Mutating a minibinder against a Pseudoalteromonas N-acetyltransferase domain

The target was an N-acetyltransferase domain-containing protein from Pseudoalteromonas, possibly just one domain of it. Its binding site combined a helical surface with neighbouring loops, mixing hydrophobic, polar and charged side chains.

Target sequence: MDKVIASTSRLIIRQMKEDDNAFVLAHFNEPLFIKNIADKKIYNLEDAQQFLIDGPMKSYQKNGFGMFLILLKDSNIPIGSCGLFKRDNTDDIDLGYALMSQYHKQGYLQEAAKAVLDYAKNELKLTRILGYTAKDNINSVNVLNKLGFSMQGESKLVGYDTPSVKFSLEL

Starting binder, 85 residues: MDDDLSGLSVEEILAAVRERLDRAGGAPATLIYKISGDEEDVAELKEKLASVLSARNKSSGLRYEFIINRRGDNEYFIYFFRRPA

In the starting model, three binder strands faced the site. They placed I32, I67, F77, Y79 and F81 against a hydrophobic patch including target A22, F23, L25, A26, L45, I77, P78 and M100. Binder R71 paired with target D19 and D20, while binder K34 reached target S75. All structures, and all gains and losses in binding, were computed rather than measured.

1. The D3E, I67L, R71D mutant was predicted to engage the target far less strongly than the starting design. It could not be placed reliably, so its contacts were unknown. Binder R71 had formed salt bridges with target D19 and D20, making charge repulsion a plausible cause, although the other mutations may have contributed.

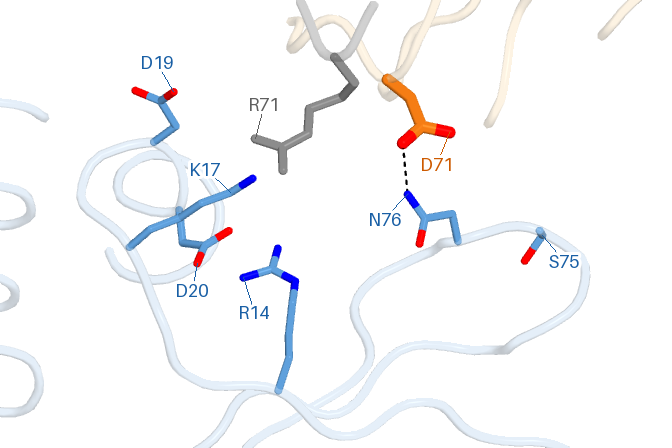
R71D near target R14, D19 and D20, with the old side chain gray, the new one orange and target residues blue. In every panel, a dashed line is a polar contact in that particular model; some don't hold up in repeat predictions, and the text doesn't count them.

2. With R71Y introduced alone, predicted affinity fell. Again no dependable binding geometry emerged. Tyrosine removed a positive charge near target R14 and K17 but could not form salt bridges, suggesting that pairing with the aspartates outweighed any repulsion.

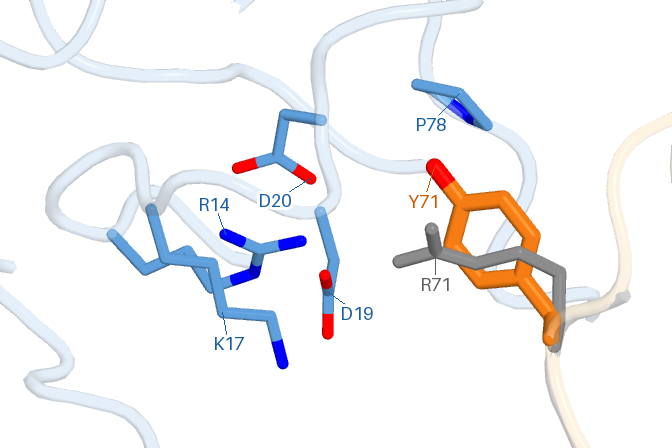
R71Y beside target R14, K17, D19 and D20.

3. Together, D4S and F77A severely impaired modelled binding and left the binder's placement uncertain. Binder D4 had only grazed target S75, whereas F77, on the third strand, had rested against target N76, I77 and P78. Losing that aromatic surface seemed the likelier cause, but was not tested separately.

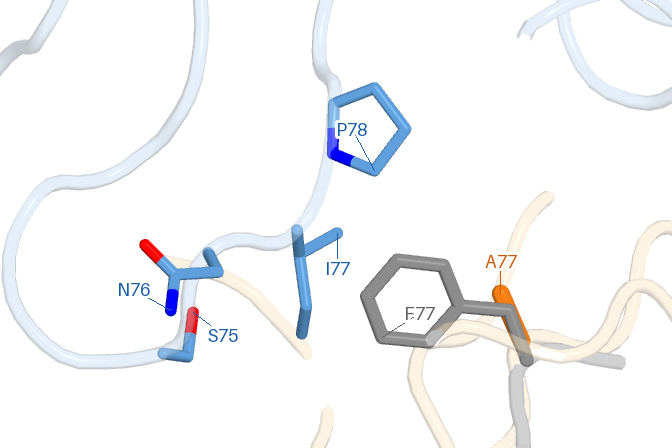
F77A, with the mutant laid onto the earlier design's pose, near target N76, I77 and P78.

4. For D3E, Y79W and F81Y, computed binding was much lower, with no trustworthy complex to inspect. Binder Y79 and F81 had together covered target A22, F23, L25, A26 and P78. A bulkier ring or an added hydroxyl might have fitted that nonpolar surface poorly, though D3E could also have mattered.

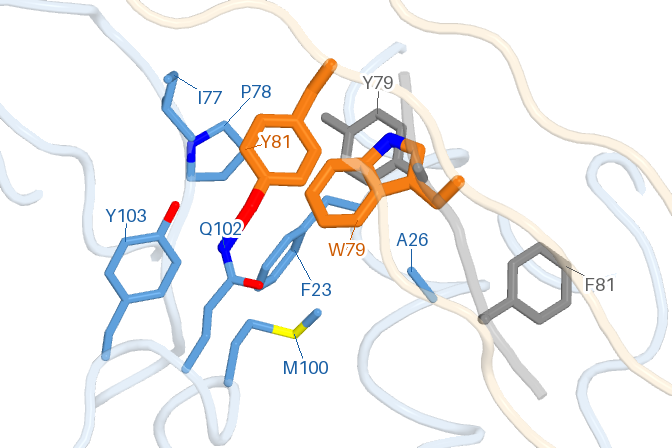
Y79W and F81Y near target F23, A26, P78 and M100.

5. The predicted verdict on D3N, D4N and L31R was strongly beneficial, making this the best design so far. Binder N3 hydrogen-bonded to target Q102 as well as Y103, N4 settled against target S75, and R31 on the first strand leaned on target Q102, which leucine had only brushed. Binder I32 gained contact with target P78 but lost its backbone hydrogen bond to Q102. Neutral amides may have suited these uncharged partners better than carboxylates, although the three effects were not separated here.

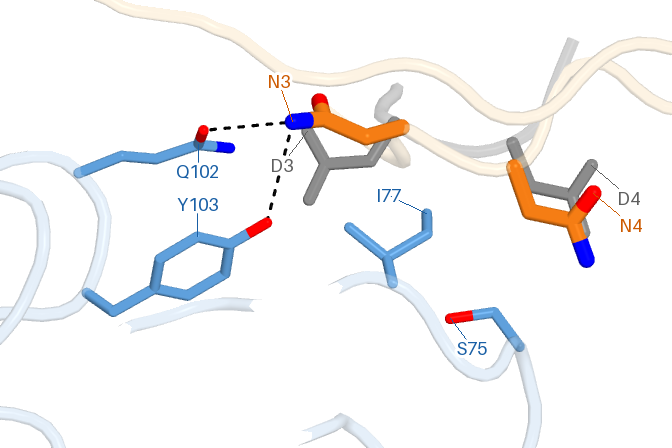
D3N and D4N beside target S75, I77, Q102 and Y103.

6. The N3S mutant was predicted to bind less strongly than this new best design. Serine kept the hydrogen bonds to target Q102 and Y103, but neighbouring binder N4 lost its contact with target S75. The shorter side chain may have shifted the N-terminal loop to reach the same partners.

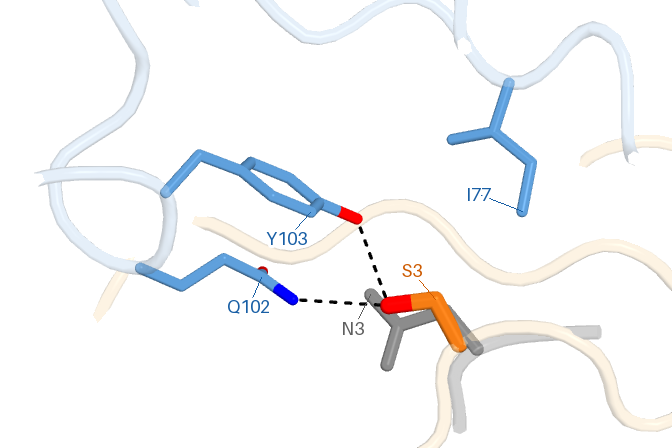
N3S near target I77, Q102 and Y103.

7. With R31V introduced, expected affinity fell sharply. Valine still touched target Q102, yet binder N3 lost its hydrogen bonds and N4 left target S75. Added strand contacts with target A22, L25 and A26 did not compensate. Arginine therefore seemed to help indirectly, perhaps by supporting the position of the N-terminal loop.

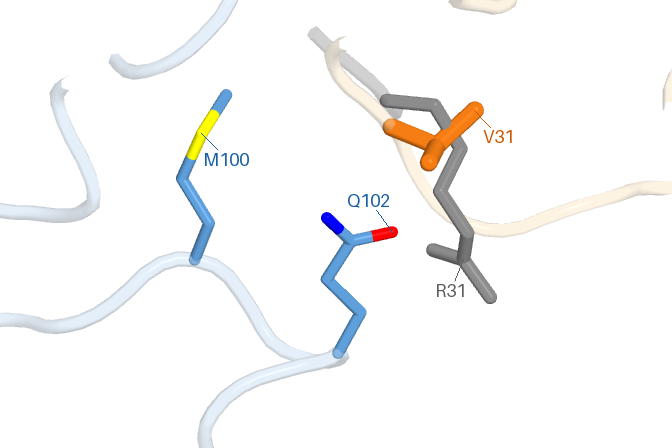
R31V beside target M100 and Q102.

8. Introducing M1L, R71K and F77P greatly impaired predicted binding, and no reliable arrangement was found. Proline removed the ring that had met target I77 and P78, and its missing backbone NH could have disrupted the third strand. Lysine kept the charge at binder position 71 but lacked arginine's broad hydrogen-bonding group. Binder M1 had hardly engaged the target.

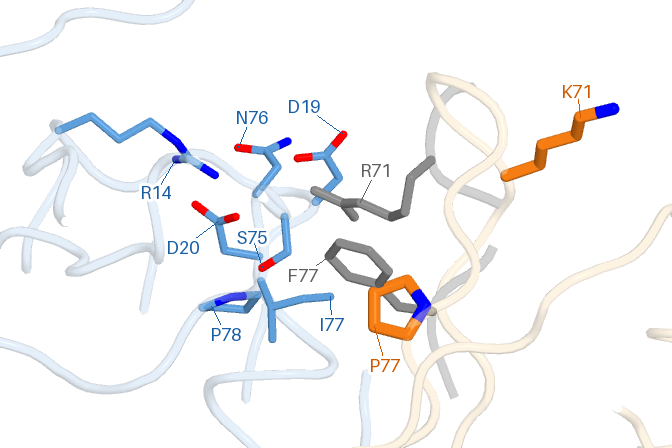
R71K and F77P near target D19, D20, I77 and P78.

9. For R31K, N69D and F81M, modelled binding was lower. Binder K31 still met target Q102 and D69 lay against target A22, but M81 kept only target A26, losing L25. Binder N3 also lost its bond to target Q102, and N4 its contact with target S75. Either thinner helix coverage or a looser loop could have been responsible.

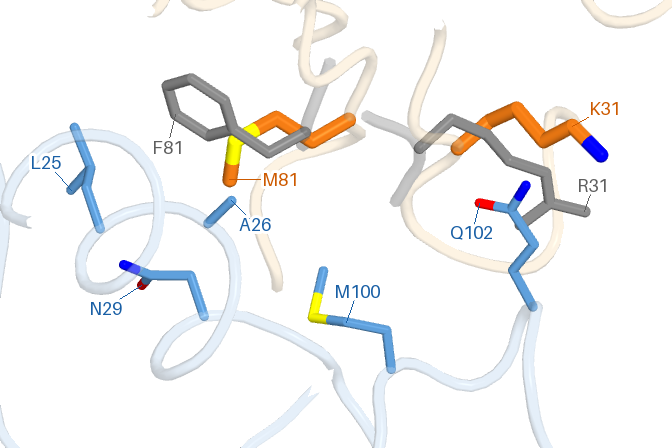
F81M and R31K with target L25, A26, M100 and Q102.

10. The computed verdict on T30A was beneficial, and it was carried forward. Threonine in this binder loop had touched target A26, E30 and M100. Alanine gave up M100, kept the others and gained a backbone hydrogen bond to target E30. The smaller side chain probably let the main chain approach more closely.

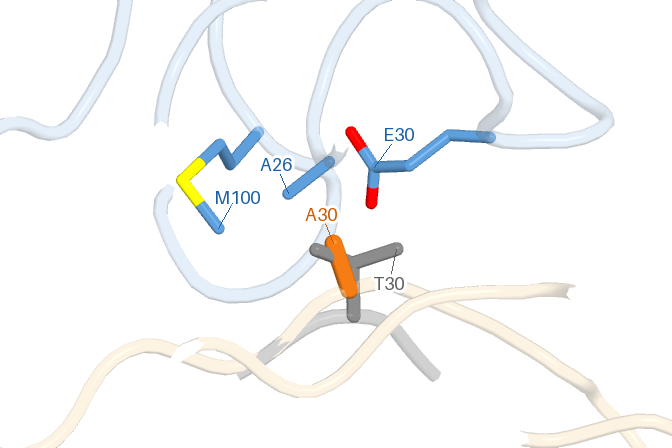
T30A beside target A26, E30 and M100.

11. The E40K, V52E, R56L mutant was predicted to engage the target far less strongly than the best design so far, and its docking was uncertain. All three positions lay in the binder's second helix and had made no consistent target contact, so contacts did not explain the result. An effect on the binder's fold was possible.

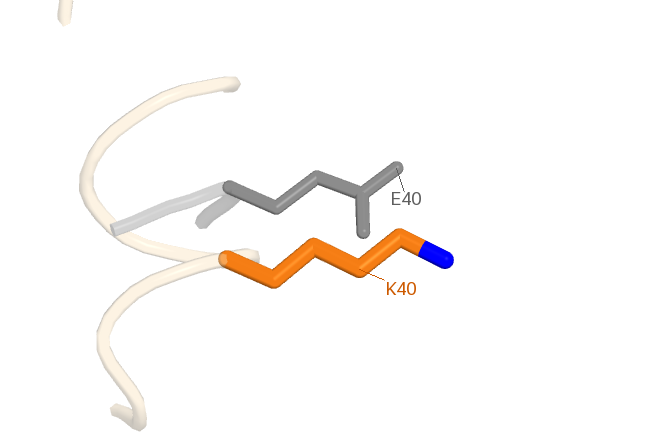
E40K, with no target residue close enough to be drawn.

12. With M1D and N69Q introduced, predicted affinity rose, and both were kept. Binder D1 hydrogen-bonded to target S75, where methionine had merely skimmed target Q102. On the second strand, the longer Q69 traded a glancing contact with target A22 for a hydrogen bond to target N21. Either new bond could have supplied the gain.

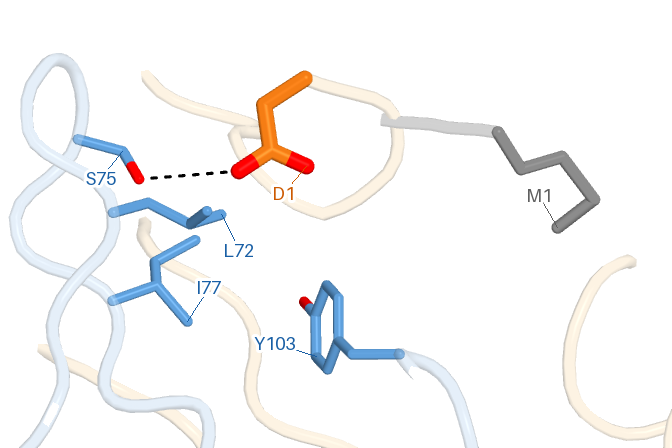
M1D, with the old binder laid onto the new pose, near target L72, S75, I77 and Y103.

13. In this updated binder, Y79M and R83S severely impaired computed binding. Binder M79 retained target A22 but lost F23, while position 83 had no lasting contact before or after. Binder D1 also lost its bond to target S75, and F77 its contact with target N76. This suggested a role for the tyrosine ring, without isolating it.

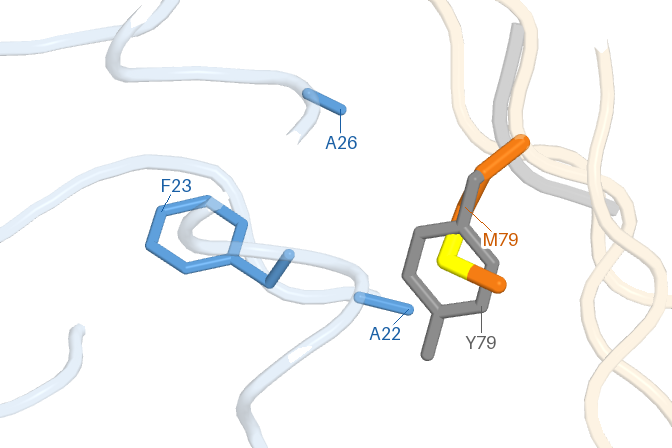
Y79M beside target A22, F23 and A26.

14. For K34E, R71H and F81L, expected binding was much lower. Binder E34 kept target I77 but no longer touched S75 or bonded to its backbone. Binder H71 lost the salt bridges to target D19 and D20, and L81 no longer reached target L25. With several regions disturbed at once, the cost could not be assigned to one mutation.

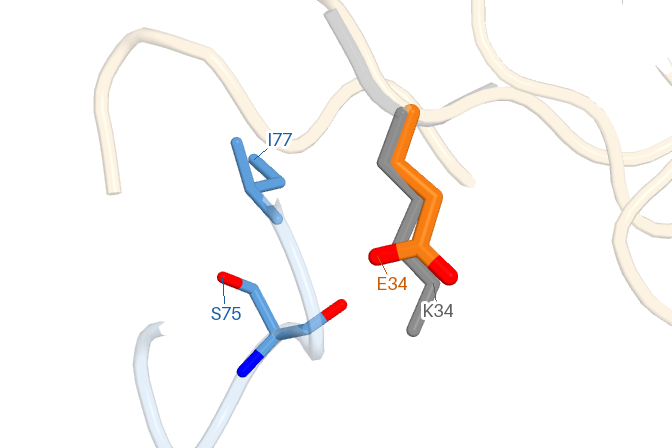
K34E near target S75 and I77.

15. The predicted verdict on I32V with K34E was strongly detrimental. Valine, one carbon smaller, kept target I77 and M100 but lost F23 and P78. Binder E34 again let go of target S75, and R71 lost its salt bridge to target D20. Poorer hydrophobic filling and glutamate's inability to donate a hydrogen bond may both have contributed.

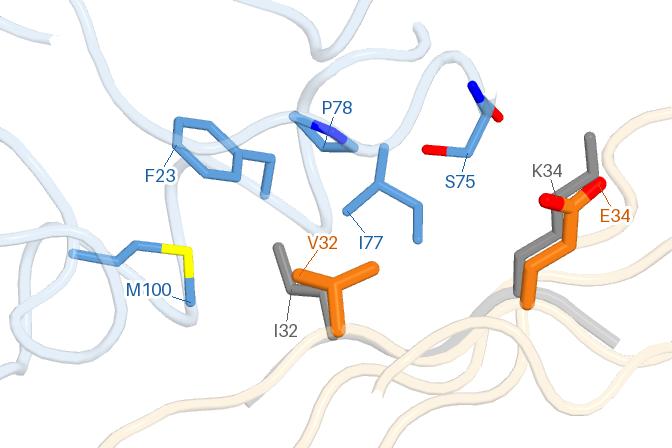
I32V and K34E with target F23, S75, I77, P78 and M100.

16. The D1Y, A29Y, Y79V mutant was predicted to bind less strongly than the best design so far. Binder Y1 gave up the hydrogen bond to target S75, Y29 only brushed target P31, and V79 lost target F23. Binder A30 also lost its backbone bond to target E30. The new loop aromatics apparently offered little in return.

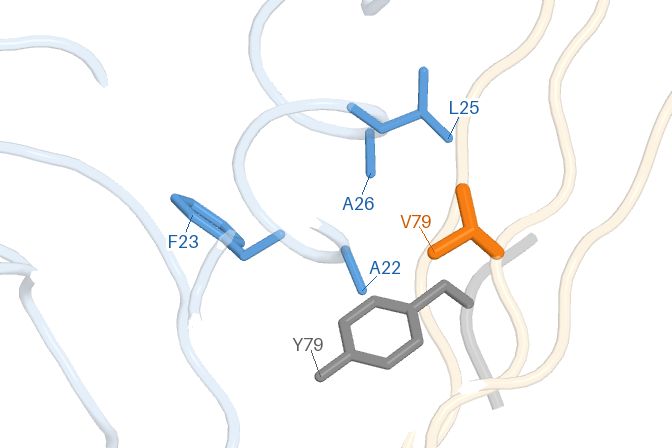
Y79V beside target A22, F23, L25 and A26.

The best design overall was mutant 12, carrying M1D, D3N, D4N, T30A, L31R and N69Q. It was predicted to bind far better than the start, with a confidently modelled interface.

Final sequence: DDNNLSGLSVEEILAAVRERLDRAGGAPAARIYKISGDEEDVAELKEKLASVLSARNKSSGLRYEFIIQRRGDNEYFIYFFRRPA

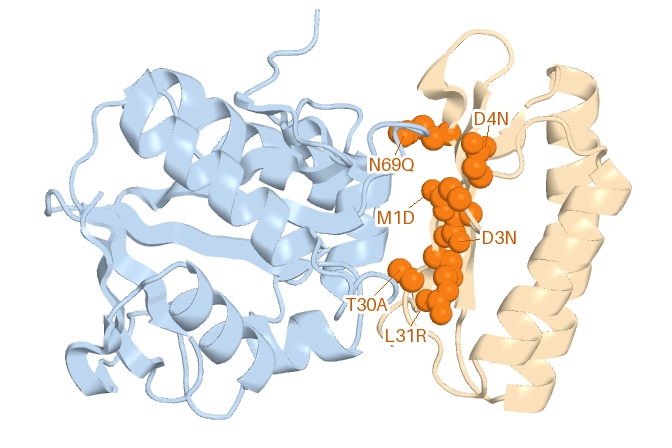
The final complex, with the target pale blue, the binder pale orange and side chains that differ from the start as orange spheres.

For this target, the predictions favoured a hydrophobic strand face: binder I32 against target F23, I77, P78 and M100, binder F77 against the target's N76 to P78 loop, and binder Y79 and F81 along the helix from target A22 to A26. Around that face, they favoured arginine at binder position 71 for target D19 and D20, and lysine at 34 for the target S75 backbone. Of these, only position 71 was mutated alone.

At the edges, the models preferred a small alanine at binder position 30, arginine at 31 beside target Q102, and asparagine at 3 for target Q102 and Y103. Polar binder D1 and N4 near target S75, and Q69 near target N21, belonged to favourable combinations. The changes to avoid, on these predictions, were replacing binder R71 or R31 and, with less certain attribution, reversing the charge at 34, trimming I32, exchanging the strand aromatics or making drastic substitutions in the second helix.